A tryptophan sits in a loop of the target, a DUF4440 domain-containing protein from Hyphomicrobiales, with charged residues for neighbours. Beside that loop, strands and short helices form a surface of aromatic and aliphatic side chains. Every structure and every change in binding described here is computed; none is measured.

Target sequence: MSVLKEKLFDLEEGFWEGDAEFYRLNADEKCLVAFPGMVEVLENEALAGTVKQDDRWKDVTFSAQKLLCPAPTVAVIAYEATARKADGEPQRSSVTSGYIDRDGKWKLAWHHHTPLS

Starting binder, 75 residues: SSRERNKEIFERLIRNHADDLEYAREKLAGNPEVKKLREEILEYVEVYRTKGKPAGSFDFFDLLARFRMAVRKNR

Predicted starting complex, target first:
Amino acid sequence: MSVLKEKLFDLEEGFWEGDAEFYRLNADEKCLVAFPGMVEVLENEALAGTVKQDDRWKDVTFSAQKLLCPAPTVAVIAYEATARKADGEPQRSSVTSGYIDRDGKWKLAWHHHTPLS
Amino acid sequence: SSRERNKEIFERLIRNHADDLEYAREKLAGNPEVKKLREEILEYVEVYRTKGKPAGSFDFFDLLARFRMAVRKNR
């Protein structure tokens, strides 16, 4: 449990700070994405395609981290995030992400992300 | 095809924010937060359309969400 939790939160940090290759390697074939005002199922290439390495989140910290495993190959994490863009003030978000175990490798399969005002 | 589907998703996302983008340009040009967010969105759009890469990073979706919130607070 704690080993998996640590692994998944390490992966999650990569989706905040990592590059397009990180997305290609670690997102599943399709990923359900939900933000305020938009809900889409995106293919891996669509999700990775406009990641701008020089404009990623910095100083990402997670709090209130929870893990739930509804099945042996399915894990859901939930957390609050604080992060900033290079010159910006810290911003807060509430997040839930789902992961699926594909032959021993955990892949992101959904991401629900709510910016907090 | 996958490319056609991804283009449809991207264009739908932009269409769904078109009214807010126009309102921001016309009515909120003096609001620095709204102006910055709008400019960032247009930069993503230009990259997508000129380089033909799929859109849809979490950064772009977060940007759209924050823009929508900022515009609607100021309508």

The binder lays its third helix across this surface, flanked by its first helix and a loop. Each variant substitutes binder residues in the parent sequence, the best design so far, and is compared with it.

Binding under Phe58 to Ala and Met69 to Ala is predicted to be greatly impaired. Both sit in the third helix: Phe58 fills a target pocket that includes Tyr23, Val33, Phe35, Leu47 and His111, while Met69 covers target Pro115 and Ser117. The variant has no reliable placement. Lost packing is a likely cause, though neither substitution can be singled out.

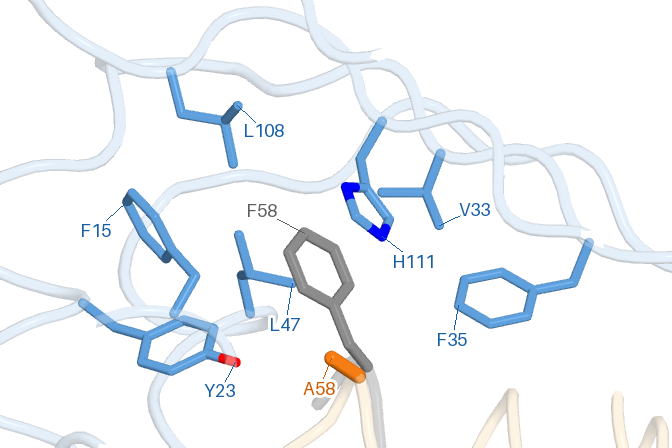
Phe58 to Ala, overlaid on the parent's pose near target Tyr23, Phe35 and Leu47, with the old side chain gray, the new one orange and target residues blue. In every panel, a dashed line is a polar contact in that particular model; only those that persist from model to model count as bonds in the text.

The variant with Phe61 to Val and Arg68 to Trp is predicted to associate less readily than the parent. Phe61 rests on target Val33, Phe35, Met38 and Leu42, whereas Arg68 only grazes the target. Valine may be too short for this greasy patch, but the complex is too uncertain to tell.

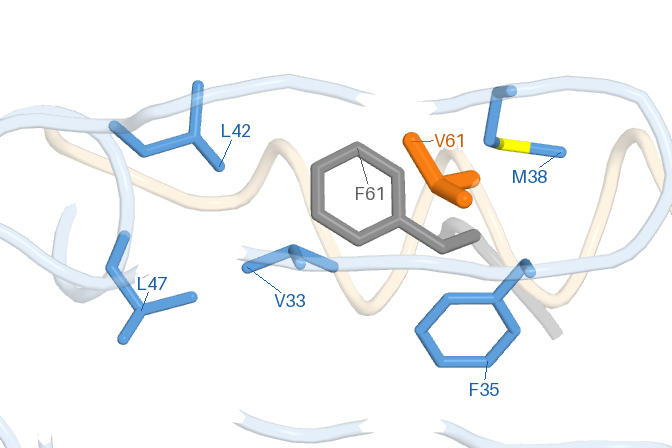
Phe61 to Val, overlaid on the parent's pose beside target Val33, Phe35, Met38 and Leu42.

Per the model, binding after Lys53 to Ile and Asp59 to Gln moves sharply upward, and both are kept. Asp59 forms salt bridges with target Arg56 and Lys85. Glutamine instead lies along the tryptophan loop, packing on target Trp57 and hydrogen bonding to Arg56 and the Asp55 backbone. Ile53, in the binder's loop, makes no lasting contact, yet cannot be excluded as a contributor.

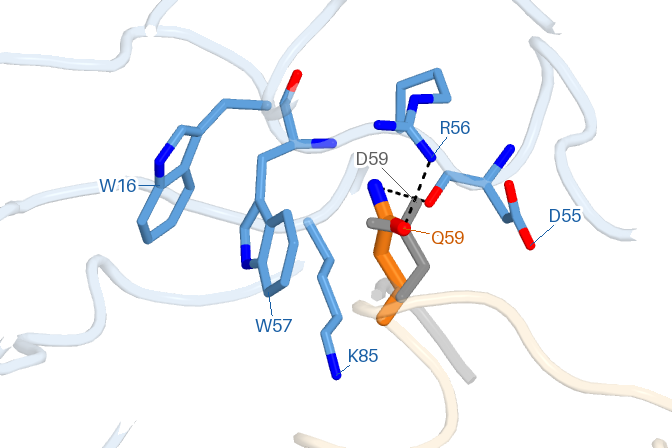
Asp59 to Gln beside target Asp55, Arg56, Trp57 and Lys85.

For Leu63 to Phe and Arg66 to Leu, the model expects binding to fall steeply. Leu63 hardly meets the target, but Arg66 packs on target Gln91 and Pro115 and hydrogen bonds to Ser93 and the Arg92 backbone. A leucine side chain cannot make such bonds, which may explain why no dependable complex emerges.

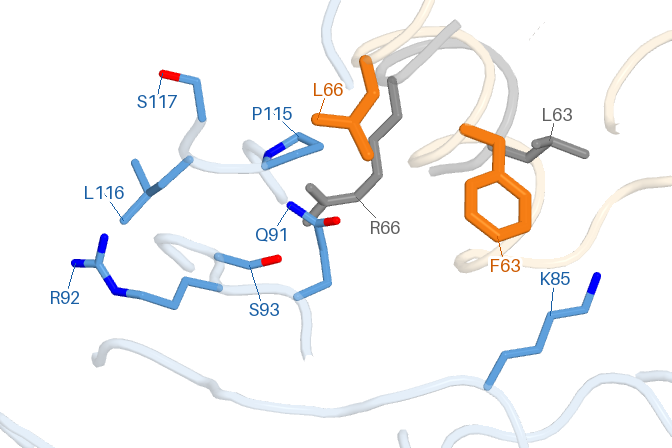
Arg66 to Leu and Leu63 to Phe near target Lys85, Gln91, Ser93 and Pro115.

Predicted binding under Phe58 to Leu and Gln59 to Asp is roughly preserved, and the parent stays. Leucine holds the pocket's Tyr23, Val33, Leu47 and His111 but loses target Phe35 and Trp57. Aspartate restores the salt bridges, and the binder shifts on the target.

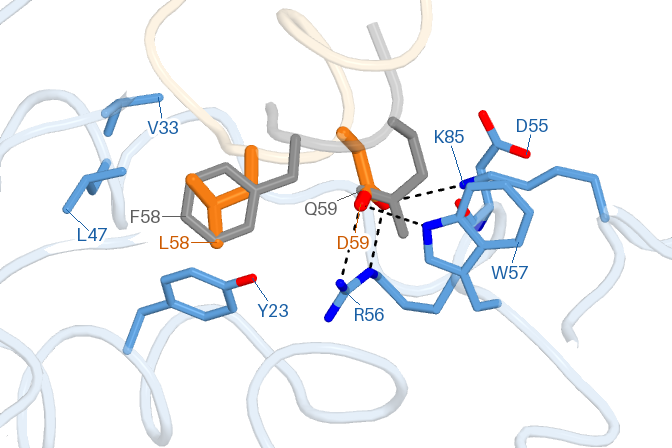
Phe58 to Leu and Gln59 to Asp among target Tyr23, Leu47, Arg56 and Lys85.

The variant with Gln59 to Asp and Asp62 to Tyr is expected to associate less readily. Tyrosine reaches target His113 and Pro115 but gives up the salt bridge between Asp62 and target Lys85. Although Asp59 now pairs with that lysine, the added contacts bring no net benefit.

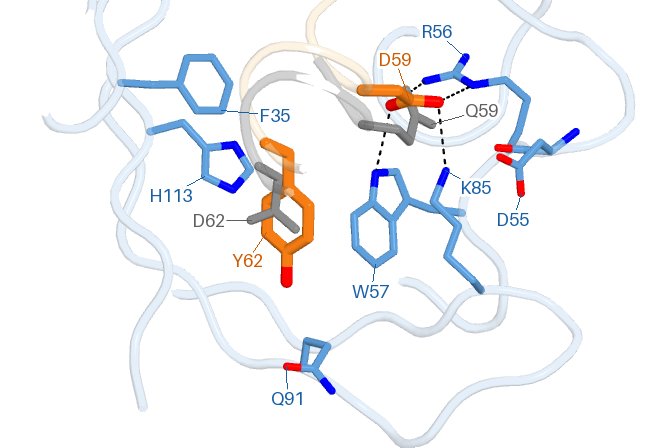
Asp62 to Tyr and Gln59 to Asp near target Trp57, Lys85 and His113.

Modelled binding after Asp62 to His alone moves downward. Histidine hydrogen bonds to target Gln91 and His113, but the Lys85 salt bridge goes, as do the bonds from binder Arg66 to target Arg92 and Ser93. In this parent, histidine seems to disturb its neighbour's network.

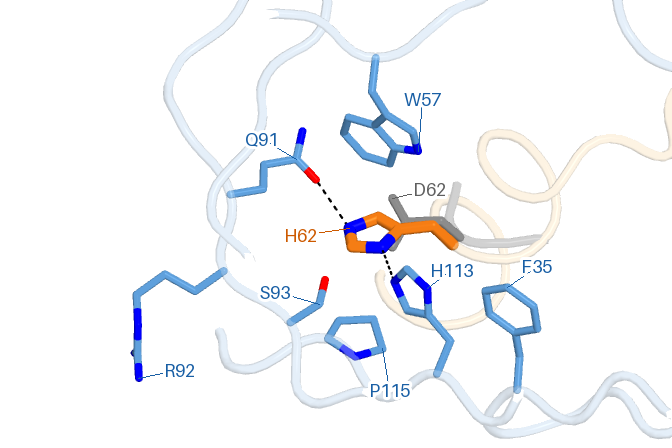
Asp62 to His near target Trp57, Gln91, Ser93 and His113.

For Ile9 to Leu and Phe58 to Met, the model expects binding to fall. Leu9, in the first helix, keeps target Glu40 and adds Leu42. Met58 turns toward target Trp16 and His113, abandoning Tyr23, Val33, Leu47 and His111, so the vacated pocket is the likelier cause.

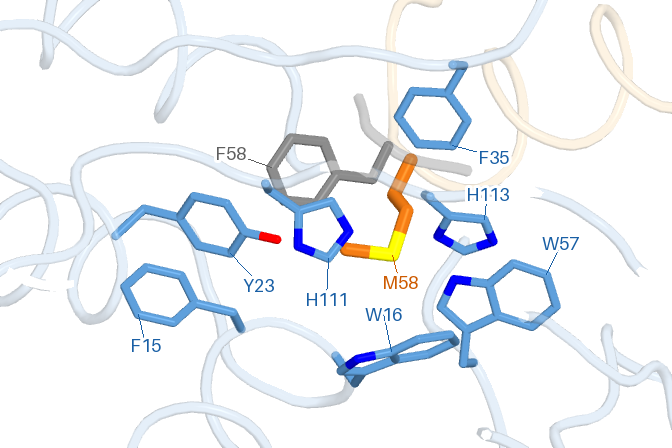
Phe58 to Met among target Trp16, Tyr23, Phe35 and His113.

Binding under Gly56 to Leu is predicted to improve, and this variant becomes the parent. The binder's loop keeps its backbone hydrogen bond to target Thr50 and now packs a side chain against it too. Leucine plausibly buries surface that glycine leaves open.

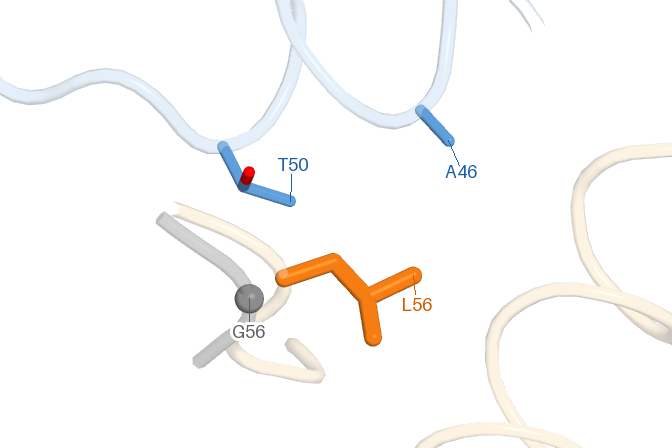
Gly56 to Leu beside target Ala46 and Thr50.

The variant with Gln59 to Asp and Arg66 to Met is predicted to associate far less readily. Aspartate regains its salt bridges. Methionine still packs on target Gln91 and Pro115, but the hydrogen bonds to Arg92, Ser93 and Ser117 disappear. As with leucine here, the inference is that packing cannot replace arginine's polar tip.

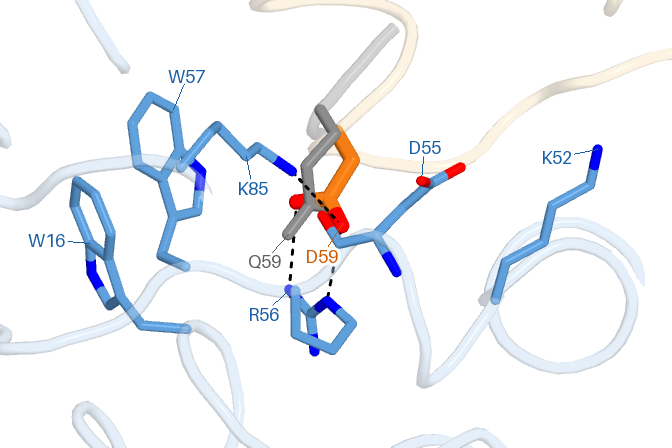
Gln59 to Asp beside target Arg56, Trp57 and Lys85.

Per the model, binding after Phe58 to Met alone moves far downward. The side chain again leaves the pocket for target Trp16 and His113. Being hydrophobic is evidently not enough: a flexible, unbranched chain appears to settle elsewhere, while phenylalanine and leucine stay seated.

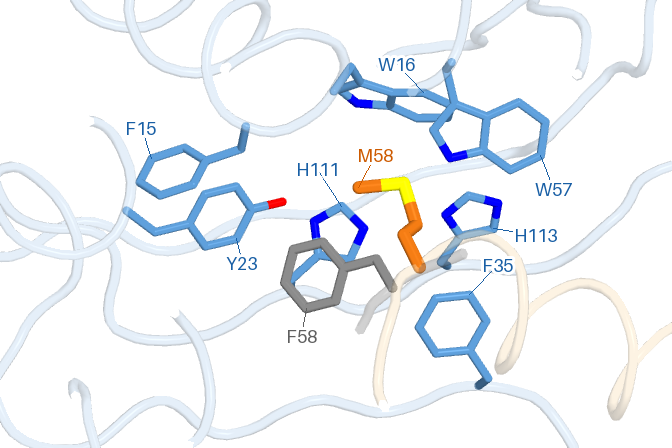
Phe58 to Met with target Trp16, Tyr23, His111 and His113.

For Gln59 to Asn, the model expects binding to fall. The shorter amide keeps its hydrogen bonds to target Asp55 and Arg56 and adds another to Trp57, but no longer packs on Arg56, and binder Phe58 loses touch with Trp57. Asparagine may suffer from having neither glutamine's reach nor aspartate's charge.

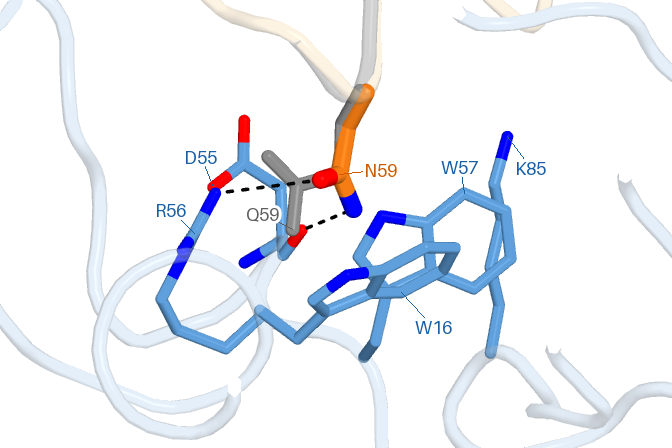
Gln59 to Asn beside target Asp55, Arg56 and Trp57.

Binding under Phe58 to Leu and Gln59 to Asp, now alongside Leu56, is predicted to improve, and both are carried forward. Leu58 retains target Phe35 this time, Asp59 pairs with target Arg56 and Lys85, and binder Lys36 gains a salt bridge to target Asp87. The same pair was neutral before, so its value appears to depend on the neighbouring loop.

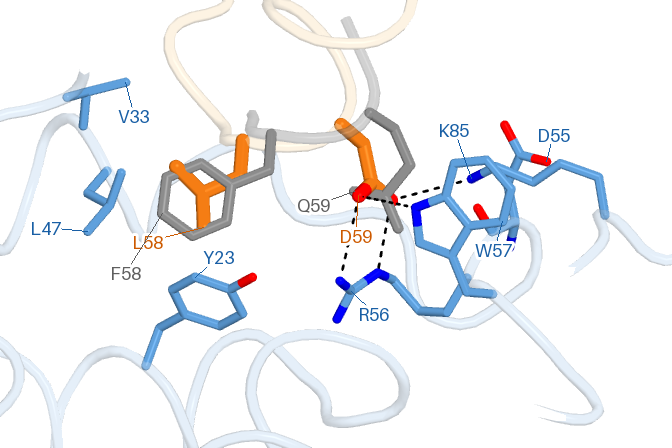
Phe58 to Leu and Gln59 to Asp among target Val33, Leu47, Arg56 and Lys85.

The variant with Asp62 to His and Arg72 to Glu is predicted to associate more readily and becomes the parent. Histidine adds target His113 to the packing on Phe35 and Trp57, while position 72 makes no lasting contact either way. Asp62 has no salt bridge to lose in this background, which may be why histidine now suits, though Glu72 could share the credit.

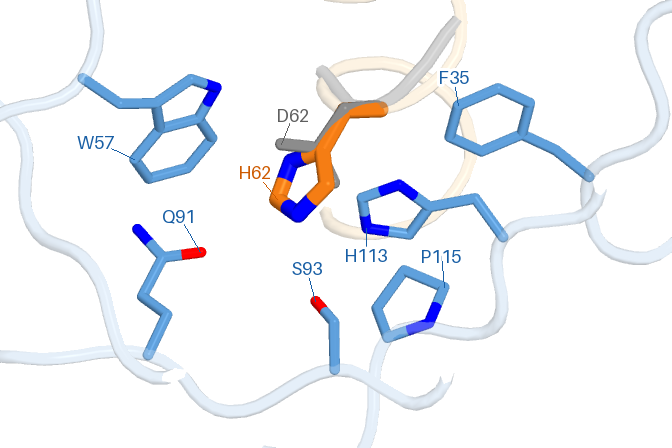
Asp62 to His near target Phe35, Trp57 and His113.

Modelled binding after Leu58 to Phe moves neither up nor down to any real extent, so leucine stays. The ring adds target Phe35 and Leu108, while binder Lys36 loses its salt bridge. The pocket seems to accept either side chain.

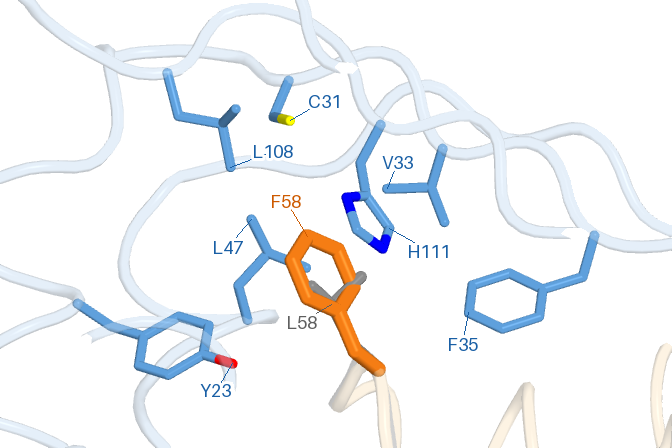
Leu58 to Phe among target Tyr23, Phe35, Leu108 and His111.

For Phe61 to Leu and His62 to Ala, the model expects binding to fall. Leucine keeps target Val33 and Phe35 but misses Met38, Glu40 and Leu42, and alanine scarcely reaches Phe35, Trp57 or His113. Both shrink the interface, and either could be responsible.

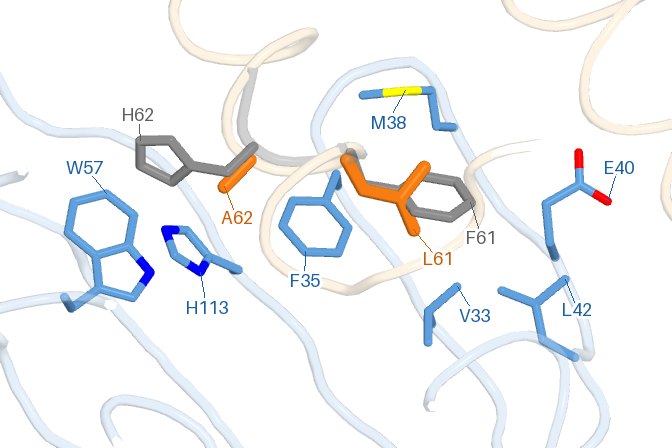
Phe61 to Leu and His62 to Ala near target Phe35, Met38, Leu42 and Trp57.

Binding under Leu56 to Asn and Met69 to Ala is predicted to be severely impaired. Asparagine keeps leucine's contacts with target Leu42, Ala46 and Thr50, though a polar amide may suit them poorly. Ala69 lets go of target Pro115 and Ser117, and binder Ala65 also loses Pro115, suggesting that this end of the helix loosens.

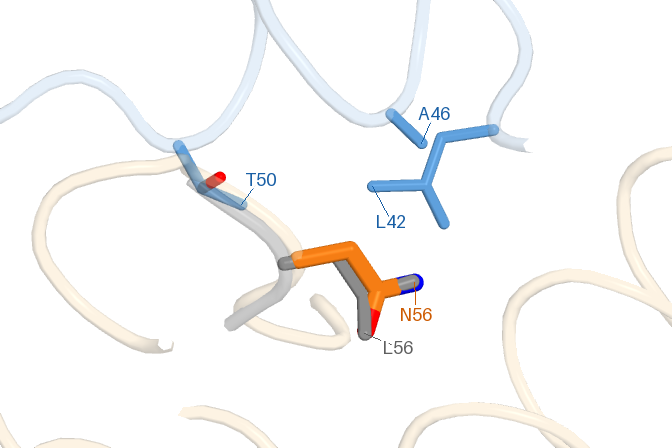
Leu56 to Asn beside target Leu42, Ala46 and Thr50.

The best design carries Ile53, Leu56, Leu58, His62 and Glu72, with position 59 back at aspartate. It is predicted to bind far better than the start, with a confidently modelled interface.

Final binder: SSRERNKEIFERLIRNHADDLEYAREKLAGNPEVKKLREEILEYVEVYRTKGIPALSLDFFHLLARFRMAVEKNR

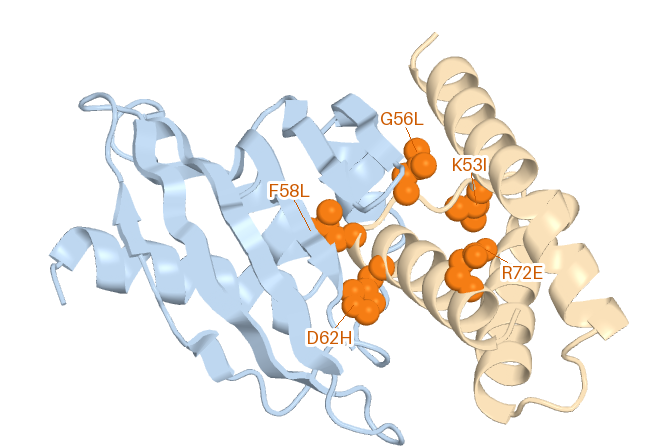
The final complex, with the target pale blue, the binder pale orange and the side chains that differ from the start as orange spheres.

Against this target, the predictions favor a third helix anchored by leucine or phenylalanine at binder position 58, with leucine at 56 in the preceding loop. Position 59 suits aspartate, which pairs with target Arg56 and Lys85, or glutamine, which lies along their loop region. Histidine at 62 is favored only in the later background, together with Glu72. Paired substitutions give less direct support for keeping phenylalanine at 61 on the hydrophobic strands, hydrogen-bonding arginine at 66 and methionine at 69 over target Pro115. The predictions argue against methionine at 58 and asparagine at 59 and, more tentatively, against a nonpolar residue at 66 or smaller side chains at 61 and 69.